# Designing a minibinder for ComJ

The target is competence protein J (ComJ) from Paenibacillus.

Target sequence: MQHTKMTQEVDLTISHHQIQVRSRDFDEDLCQWGETNIKQGVVIHPGYLTFDPIPDDAFGAWVKLALKEAFIEDPNAQRRMVVPFDVLDPGKLELLSVMSHAAIELPLQAGRYALYFEICEDEEVYYRLTFVHEGERVLARYLMDDEWGGQAGEALTLGYC

Starting binder, 76 residues: QKLTVEEFAEILKEFDIEIRYAYADFTEDDIDEIFKELEKLIEKVDVSDEFKKEIKSQFKHSLQSDWYKALVKKER

Modelled complex:
């Protein structure tokens, strides 16, 4: 029953190598990319995440959102990472790229989540963002080896770096 | 006159394609000049003044990030 909206699909116009998930208002200090952030493909702040979508031609792609009790891997994933995500204000939950904003309609409550980000390709590139409620803060890390330098189990550095 | 969000996104797509492999040759002044031209386009978009401020700030940082990524690739 999709009226509960445990899944959501967004045709996101992606520009300038940014897919953002936030639960607060815009803050330009939270979307800065340092050298390590660029190499690792993500900027991680409480309630404010920015992912590098990586494929250069992904100016429009489906982003598949889900709230689940347990993470289920996409077999088409080319990159997979998990990061901590704090829902600070459920009323400000958004998926966005620079020009394209979509309210996240999943029934996320204020609290701590593990957010799994996957870069996937079947016929075309698509992205998955899976939220799993967690009582403890997850270690930000890659979950698979990839062609962009990700190594399964390797930690991702939090904050601007 | 005024641009829709969708029309502006298409302009940005074409602009990004045209300059993507020239980034490594750009100076910081070139990036600033590009941003000044984009600011003029953003003022034409049919959205609130507050949203325009957000767009401008995000584009400024996005251009700088893309420029840094190109410089990192060049040094490899």
């Amino acid at each position: 029953m999709q009226h509960t909206k445990m899944t959501q699909e967004v045709d996101l116009t992606i520009s300038h190598h940014q897919i953002q998930v936030r639960s607060r208002d815009f803050d330009e200090d939270l979307c800065q990319w340092g050298e390590t952030n660029i190499k690792q493909g993500v900027v991680i702040h409480p309630g404010y995440l920015t992912f590098d979508p990586i494929p250069d031609d992904a100016f429009g792609a489906w982003v598949k959102l889900a709230l689940k009790e347990a993470f289920i891997e996409d077999p088409n994933a080319q990159r997979r990472m998990v990061v901590p995500f704090d829902v600070l204000d459920p009323g400000k939950l958004e998926l966005l790229s620079v020009m394209s904003h979509a309210a996240i309609e999943l029934p996320l409550q204020a609290g701590r989540y593990a957010l799994y980000f996957e870069i996937c390709e079947d016929e075309e590139v698509y992205y998955r963002l899976t939220f799993v409620h967690e009582g403890e803060r997850v270690l930000a890390r890659y979950l698979m080896d990839d062609e962009w330098g990700g190594q399964a189990g390797e930690a991702l550095t939090l904050g601007y770096c | 006159q005024k641009l829709t969000v969708e029309e502006f996104a298409e302009i940005l797509k074409e602009f990004d394609i045209e300059i993507r492999y020239a980034y490594a040759d750009f100076t910081e002044d070139d990036i600033d000049e590009i941003f000044k031209e984009l600011e003029k386009l953003i003022e034409k978009v049919d959205v609130s003044d507050e949203f325009k401020k957000e767009i401008k700030s995000q584009f400024k940082h996005s251009l700088q990030s893309d420029w840094y990524k190109a410089l990192v690739k060049k040094e490899r």

All structures and binding effects here are computed predictions, not measurements.

## 1. I17V

Is I17V a gain, a loss or neutral for binding? Neutral, by prediction. The binder's first helix loses a methyl group, and neither version settles into a reliable pose on ComJ, so there are no contacts to compare. The starting design remains the baseline.

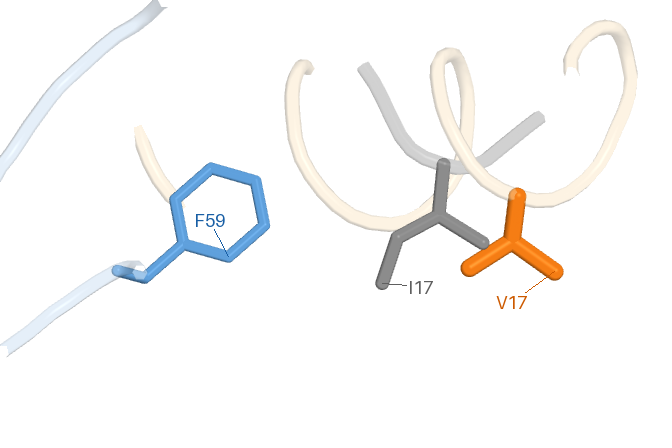
I17V near target Phe59, with the old side chain gray, the new one orange and target residues blue. Only one of the repeated predictions is pictured each time, with dashes for its possible hydrogen bonds; only those that persist from model to model count as bonds in the text.

## 2. S65A

Does S65A make a stronger binder, a weaker one, or no difference? A stronger one, in the model. A credible pose now appears, with Ala65, in the binder's third helix, resting against target Trp33. Alanine favors helices and has no hydroxyl to satisfy, which may suit this aromatic neighbor. S65A joins the baseline.

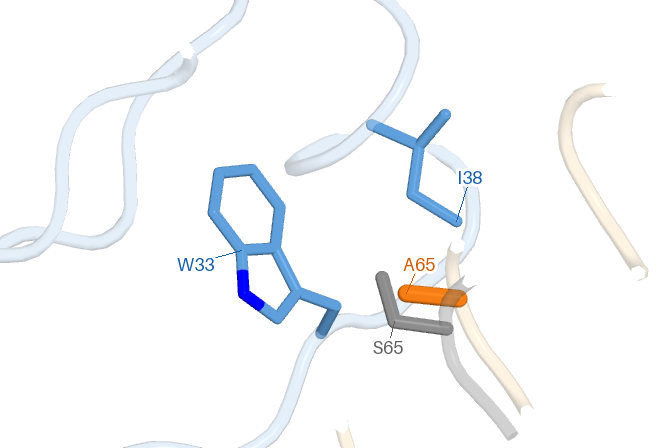
S65A with target Trp33 and Ile38.

## 3. I55F and L63I

What do I55F and L63I do to affinity? They lower it, as predicted. In the baseline, binder Ile55 lies against target Val98 and Met99, and binder Leu63 against target His16. The candidate has no dependable pose. A bulky ring at 55 or branching near the backbone at 63 could spoil the fit, but we cannot tell which. Both are dropped.

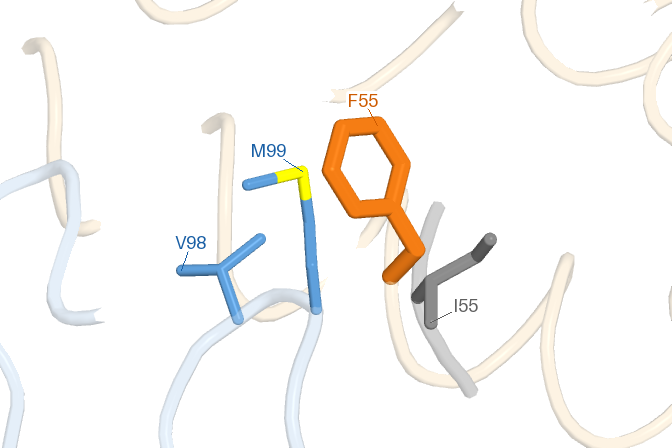
I55F with target Val98 and Met99.

## 4. D16E, S57V, H61Y and Y68R

What is the verdict on D16E, S57V, H61Y and Y68R together? Favorable: stronger predicted binding. The longer binder Glu16 keeps its contact with target Phe59 and reaches target His16, hydrogen-bonding to its backbone. Binder Val57 offers a more nonpolar surface to target Phe26 and Glu28, while binder Tyr61 extends its contact from target Gln32 to Cys31.

There are costs. Binder Arg68 still touches target Ile38 but lacks the tyrosine's hydrogen bond to target Glu35, and binder Ser62 loses its bond to target Gln18. Closer packing may outweigh these losses, though no single mutation can claim the credit. All four are kept.

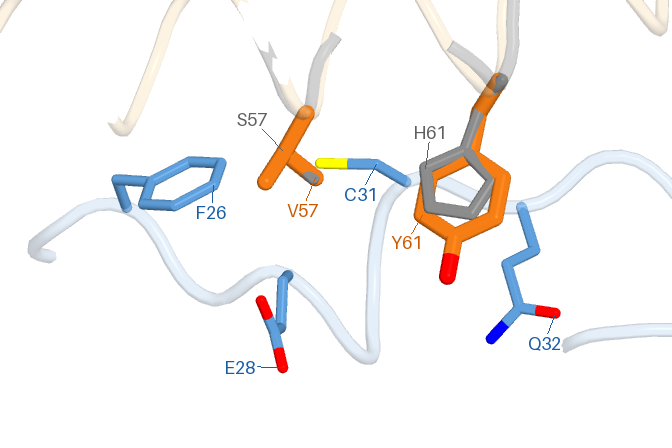
H61Y and S57V with target Phe26, Glu28, Cys31 and Gln32.

## 5. V57H

Should we call V57H a gain, a loss or neutral? A predicted loss. Binder His57 retains valine's contacts with target Phe26 and Glu28 and even adds a hydrogen bond to Glu28. That bond may not repay the cost of stripping water from a larger, polar side chain. Valine stays.

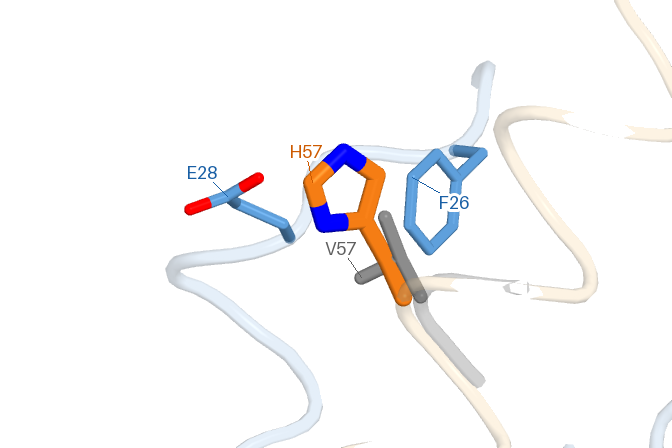
V57H with target Phe26 and Glu28.

## 6. E54N and D66E

With E54N and D66E, is binding stronger, weaker or unchanged? Much weaker, by prediction. In the baseline, binder Glu54 forms a salt bridge with target Arg22 and leans on Phe26, while binder Asp66 hydrogen-bonds to target His17. The candidate loses any reliable pose. Neutral asparagine cannot form that salt bridge, a plausible cause, but the longer side chain at 66 may also contribute. Neither is kept.

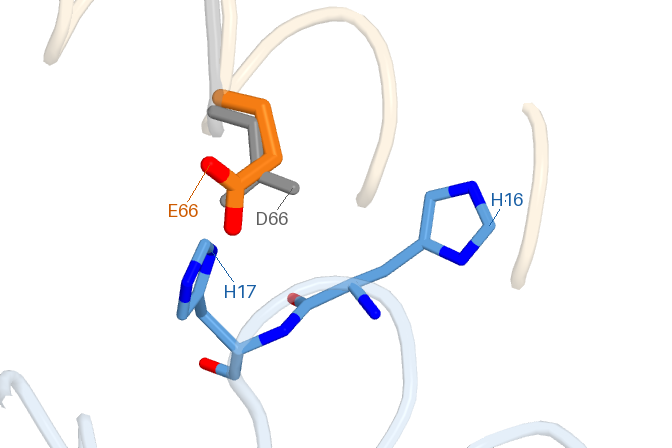
D66E with target His16 and His17.

## 7. A9V and V72R

How does affinity respond to A9V and V72R? It is predicted to rise. Neither original residue makes lasting contact with ComJ. Binder Val9 now reaches target Met99, a natural nonpolar partner. Binder Arg72 meets target Lys39, although their positive charges should repel. The added packing may explain the gain, but the two effects are not separated. Both enter the baseline.

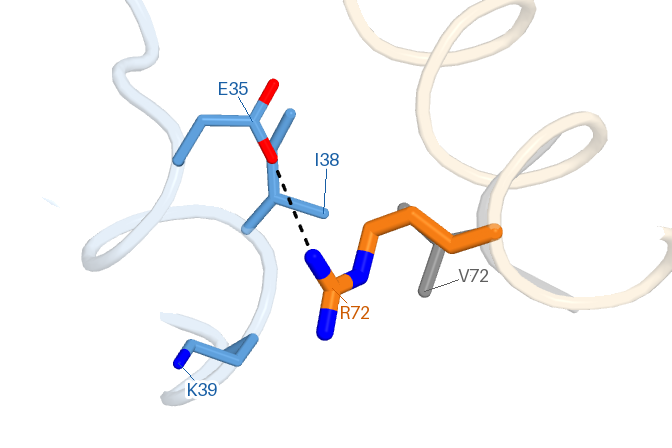
V72R with target Glu35, Ile38 and Lys39.

## 8. E54L and L63A

What is the verdict on E54L and L63A? Strongly unfavorable: far weaker predicted binding. No trustworthy pose survives. Leucine at binder position 54 cannot pair with target Arg22, and alanine at 63 has little reach toward target His16. Both candidates that remove the charge at 54 fare very badly, which points to the salt bridge, although each carries a second mutation. The baseline stands.

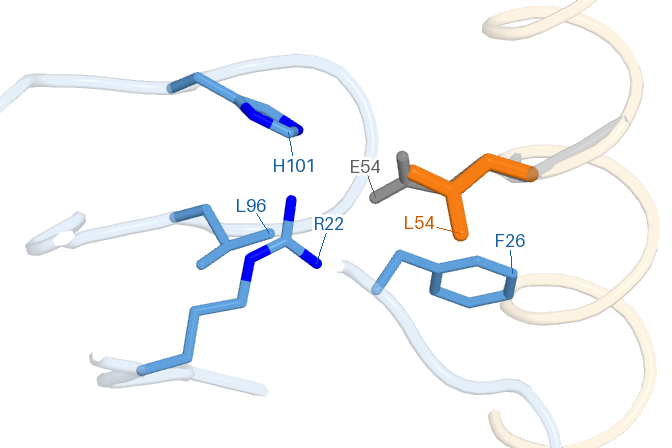
E54L, laid onto the earlier design's pose, with target Arg22, Phe26, Leu96 and His101.

## 9. Y23S and R72Y

Do Y23S and R72Y amount to a gain, a loss or neither? Neither, in the model. Binder Tyr23 only grazes target His16, so serine gives up little. Binder Tyr72 removes the repulsion with target Lys39 and lies against Glu35, Ile38 and Lys39. Binder Ala65 also reaches Ile38, but binder Arg68 loses a salt bridge it had been making with Glu35. These changes may cancel, and the pair is set aside.

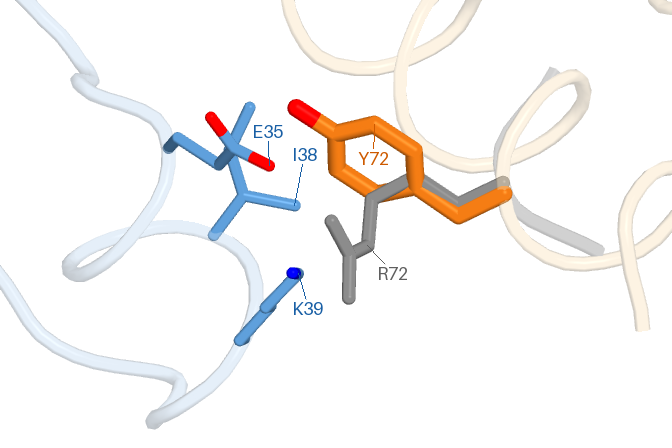
R72Y with target Glu35, Ile38 and Lys39.

## 10. R20I, I55L, Q58L and D66R

Do R20I, I55L, Q58L and D66R strengthen binding, weaken it or leave it alone? They weaken it greatly, by prediction. Binder Leu55 preserves the contacts with target Val98 and Met99, but polar interactions are extensively rearranged. Binder Ile20 cannot make arginine's hydrogen bond to the backbone of target Asp56. At binder position 58, glutamine's bonds to target Gln18 and Gln20 give way to a backbone bond to Gln18 and added contact with Cys31.

Binder Arg66 abandons target His17 for the His16 backbone and a salt bridge with Asp56. Meanwhile, binder Glu16 trades its bonds to target Ser15 and His16 for one to His17. Disrupting this network may be the problem, but blame cannot be assigned to one mutation. All four are discarded.

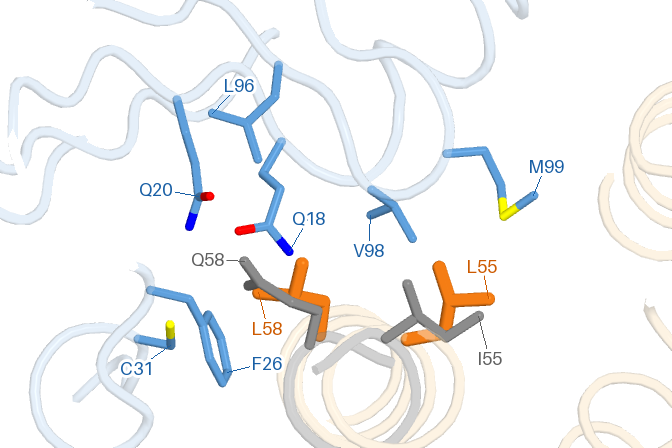
Q58L and I55L with target Gln18, Gln20, Phe26, Cys31, Leu96, Val98 and Met99.

## 11. K44R

What does K44R do to affinity? Nothing meaningful; predicted affinity holds steady. This position in the binder's second helix keeps its charge and has no sustained contact with ComJ either way. Binder Ala65 picks up a contact with target Ile38, to no evident benefit. Lysine stays.

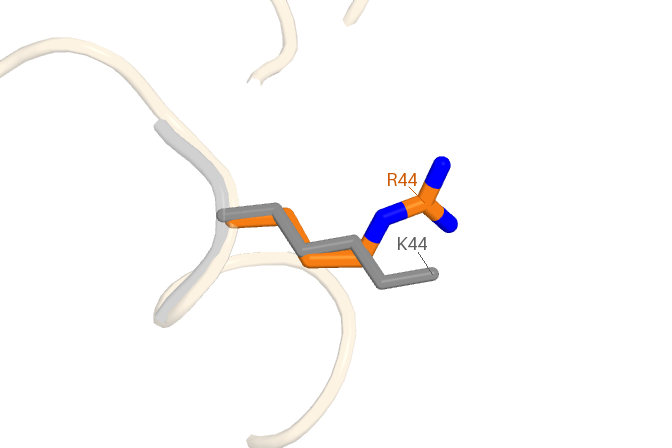
K44R, with no target residue close enough to draw.

## 12. F59T and S62G

What is the verdict on F59T and S62G? Favorable: binding is modelled as stronger. Binder Phe59 lies against target His16, Val98 and Met99, whereas threonine only brushes the first two. Binder Ser62 contacts His16, whereas glycine makes just glancing contact with it and target Gln18.

Elsewhere, binder Val9 reaches target Thr13, binder Asp66 hydrogen-bonds to His16, and binder Lys69 bonds to the backbone of target His17. Binder Glu16 loses bonds to target Ser15 and His16, and binder Ile55 leaves Val98. Smaller side chains may let the helix settle more comfortably, though the contacts alone do not explain the gain. Both are kept.

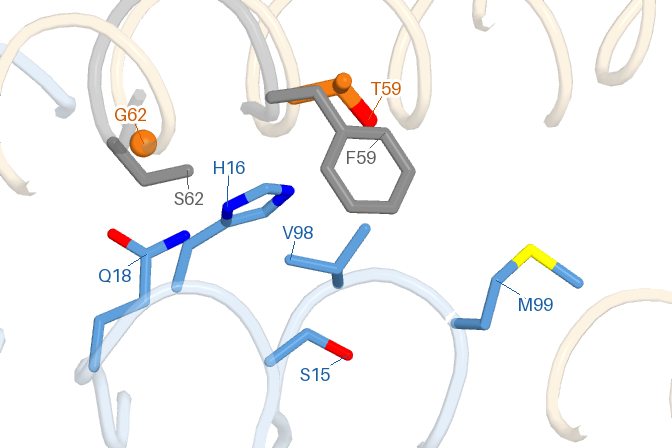
F59T and S62G with target Ser15, His16, Gln18, Val98 and Met99.

## 13. R20I

Is R20I by itself a gain, a loss or neutral? Neutral, as computed. Binder Arg20 now simply rests on target Phe59, and isoleucine does likewise while also touching target Asp56. Binder Asp66 loses its bond to target His16, and binder Lys69 moves off target Trp33 and Ile38. This suggests that R20I alone did not sink candidate 10, although the baseline has since changed. Arginine remains.

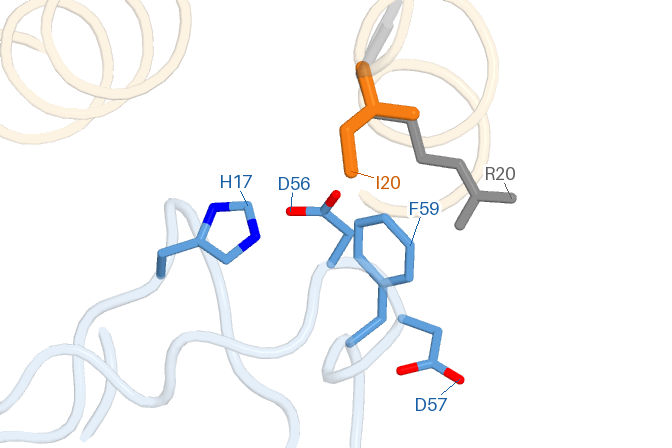
R20I with target His17, Asp56, Asp57 and Phe59.

## 14. K13L

Does K13L give a stronger binder, a weaker one, or no change? A stronger one, by prediction. Binder Leu13 keeps lysine's contact with target Phe59 and adds target Thr13. An uncharged, branched side chain probably covers this patch better. Binder Glu16 regains its bond to target Ser15, while binder Arg68 loses its salt bridge to target Glu35 and binder Lys69 leaves target Trp33. K13L is carried forward.

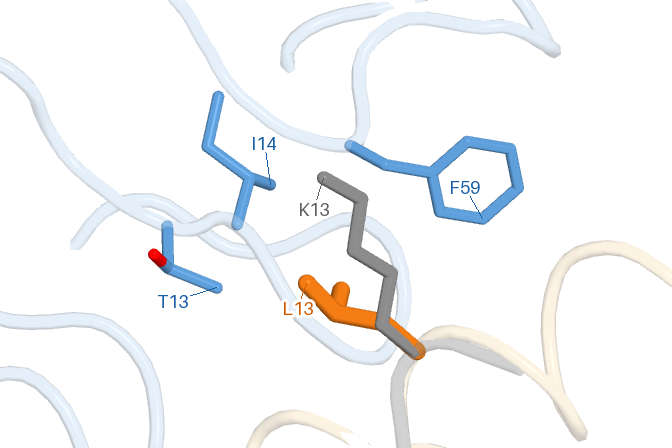
K13L with target Thr13, Ile14 and Phe59.

## 15. V5Q

What happens to affinity with V5Q? It holds steady in the model. Both residues at binder position 5 touch target Met99, and glutamine adds a hydrogen bond to its backbone. Near the end of the helix, that bond may merely replace one with water. Valine is retained.

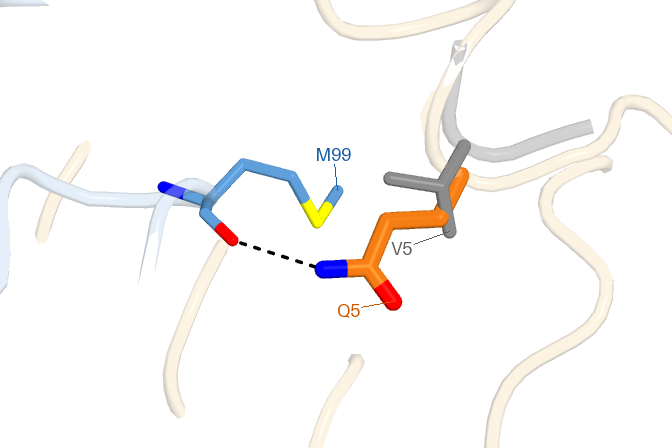
V5Q with target Met99.

## 16. D66Q

What is the verdict on D66Q? Indifferent: no real predicted change. Binder Gln66 still touches target His16 and His17 but hydrogen-bonds only to His16. Binder Thr59 and Arg72 gain contact with target His16 and Lys39, respectively, while binder Gln58 loses a bond to target Tyr48. A negative charge at 66 therefore seems dispensable. Aspartate stays.

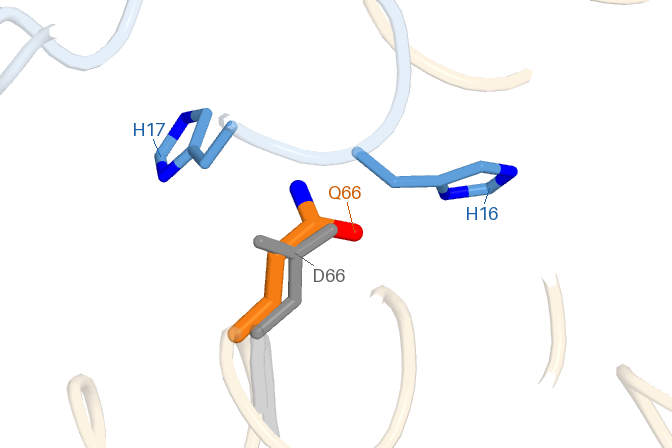
D66Q with target His16 and His17.

## What ComJ wants from a binder

The best design is candidate 14, which carries A9V, K13L, D16E, S57V, F59T, H61Y, S62G, S65A, Y68R and V72R. It has a confidently modelled interface and is predicted to bind far better than the start.

Final sequence: QKLTVEEFVEILLEFEIEIRYAYADFTEDDIDEIFKELEKLIEKVDVSDEFKKEIKVQTKYGLQADWRKALRKKER

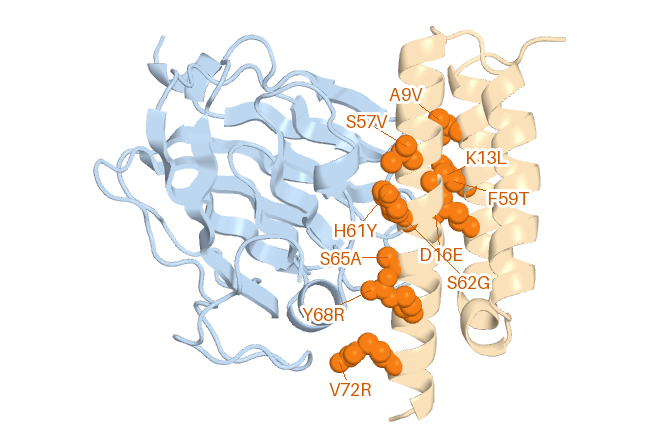
The final complex, with ComJ pale blue, the binder pale orange and side chains that differ from the start as orange spheres.

The predictions favor nonpolar cover from the binder's first and third helices. Binder Val5, Phe8, Val9, Phe51 and Ile55 surround target Met99, while binder Leu13, Ile17 and the side chain of Arg20 cover target Phe59. Binder Val57 suits target Phe26 and Glu28, Tyr61 meets target Cys31 and Gln32, Leu63 meets target His16, and Ala65 fits against target Trp33. Small residues at binder positions 59 and 62 are favored as a pair.

Polar partners complete the modelled interface. Binder Glu54 pairs with target Arg22, binder Gln58 bonds to target Gln20 and Tyr48, and binder Glu16 and Asp66 engage the target's Ser15–His17 loop, with glutamine also tolerated at 66. Binder Arg68 bonds to the backbone of target Trp33. Binder Lys69, Arg72 and Lys73 form salt bridges with target Asp52, Glu35 and Asp56, respectively, though tyrosine appears acceptable at 72.

The predictions argue against histidine at binder position 57. They also caution against replacing Glu54, Ile55, Gln58 or Leu63, although that evidence comes only from combined mutations. An extra hydrogen bond is not enough reason to change a residue: the modelled gains more often accompany well-fitted packing.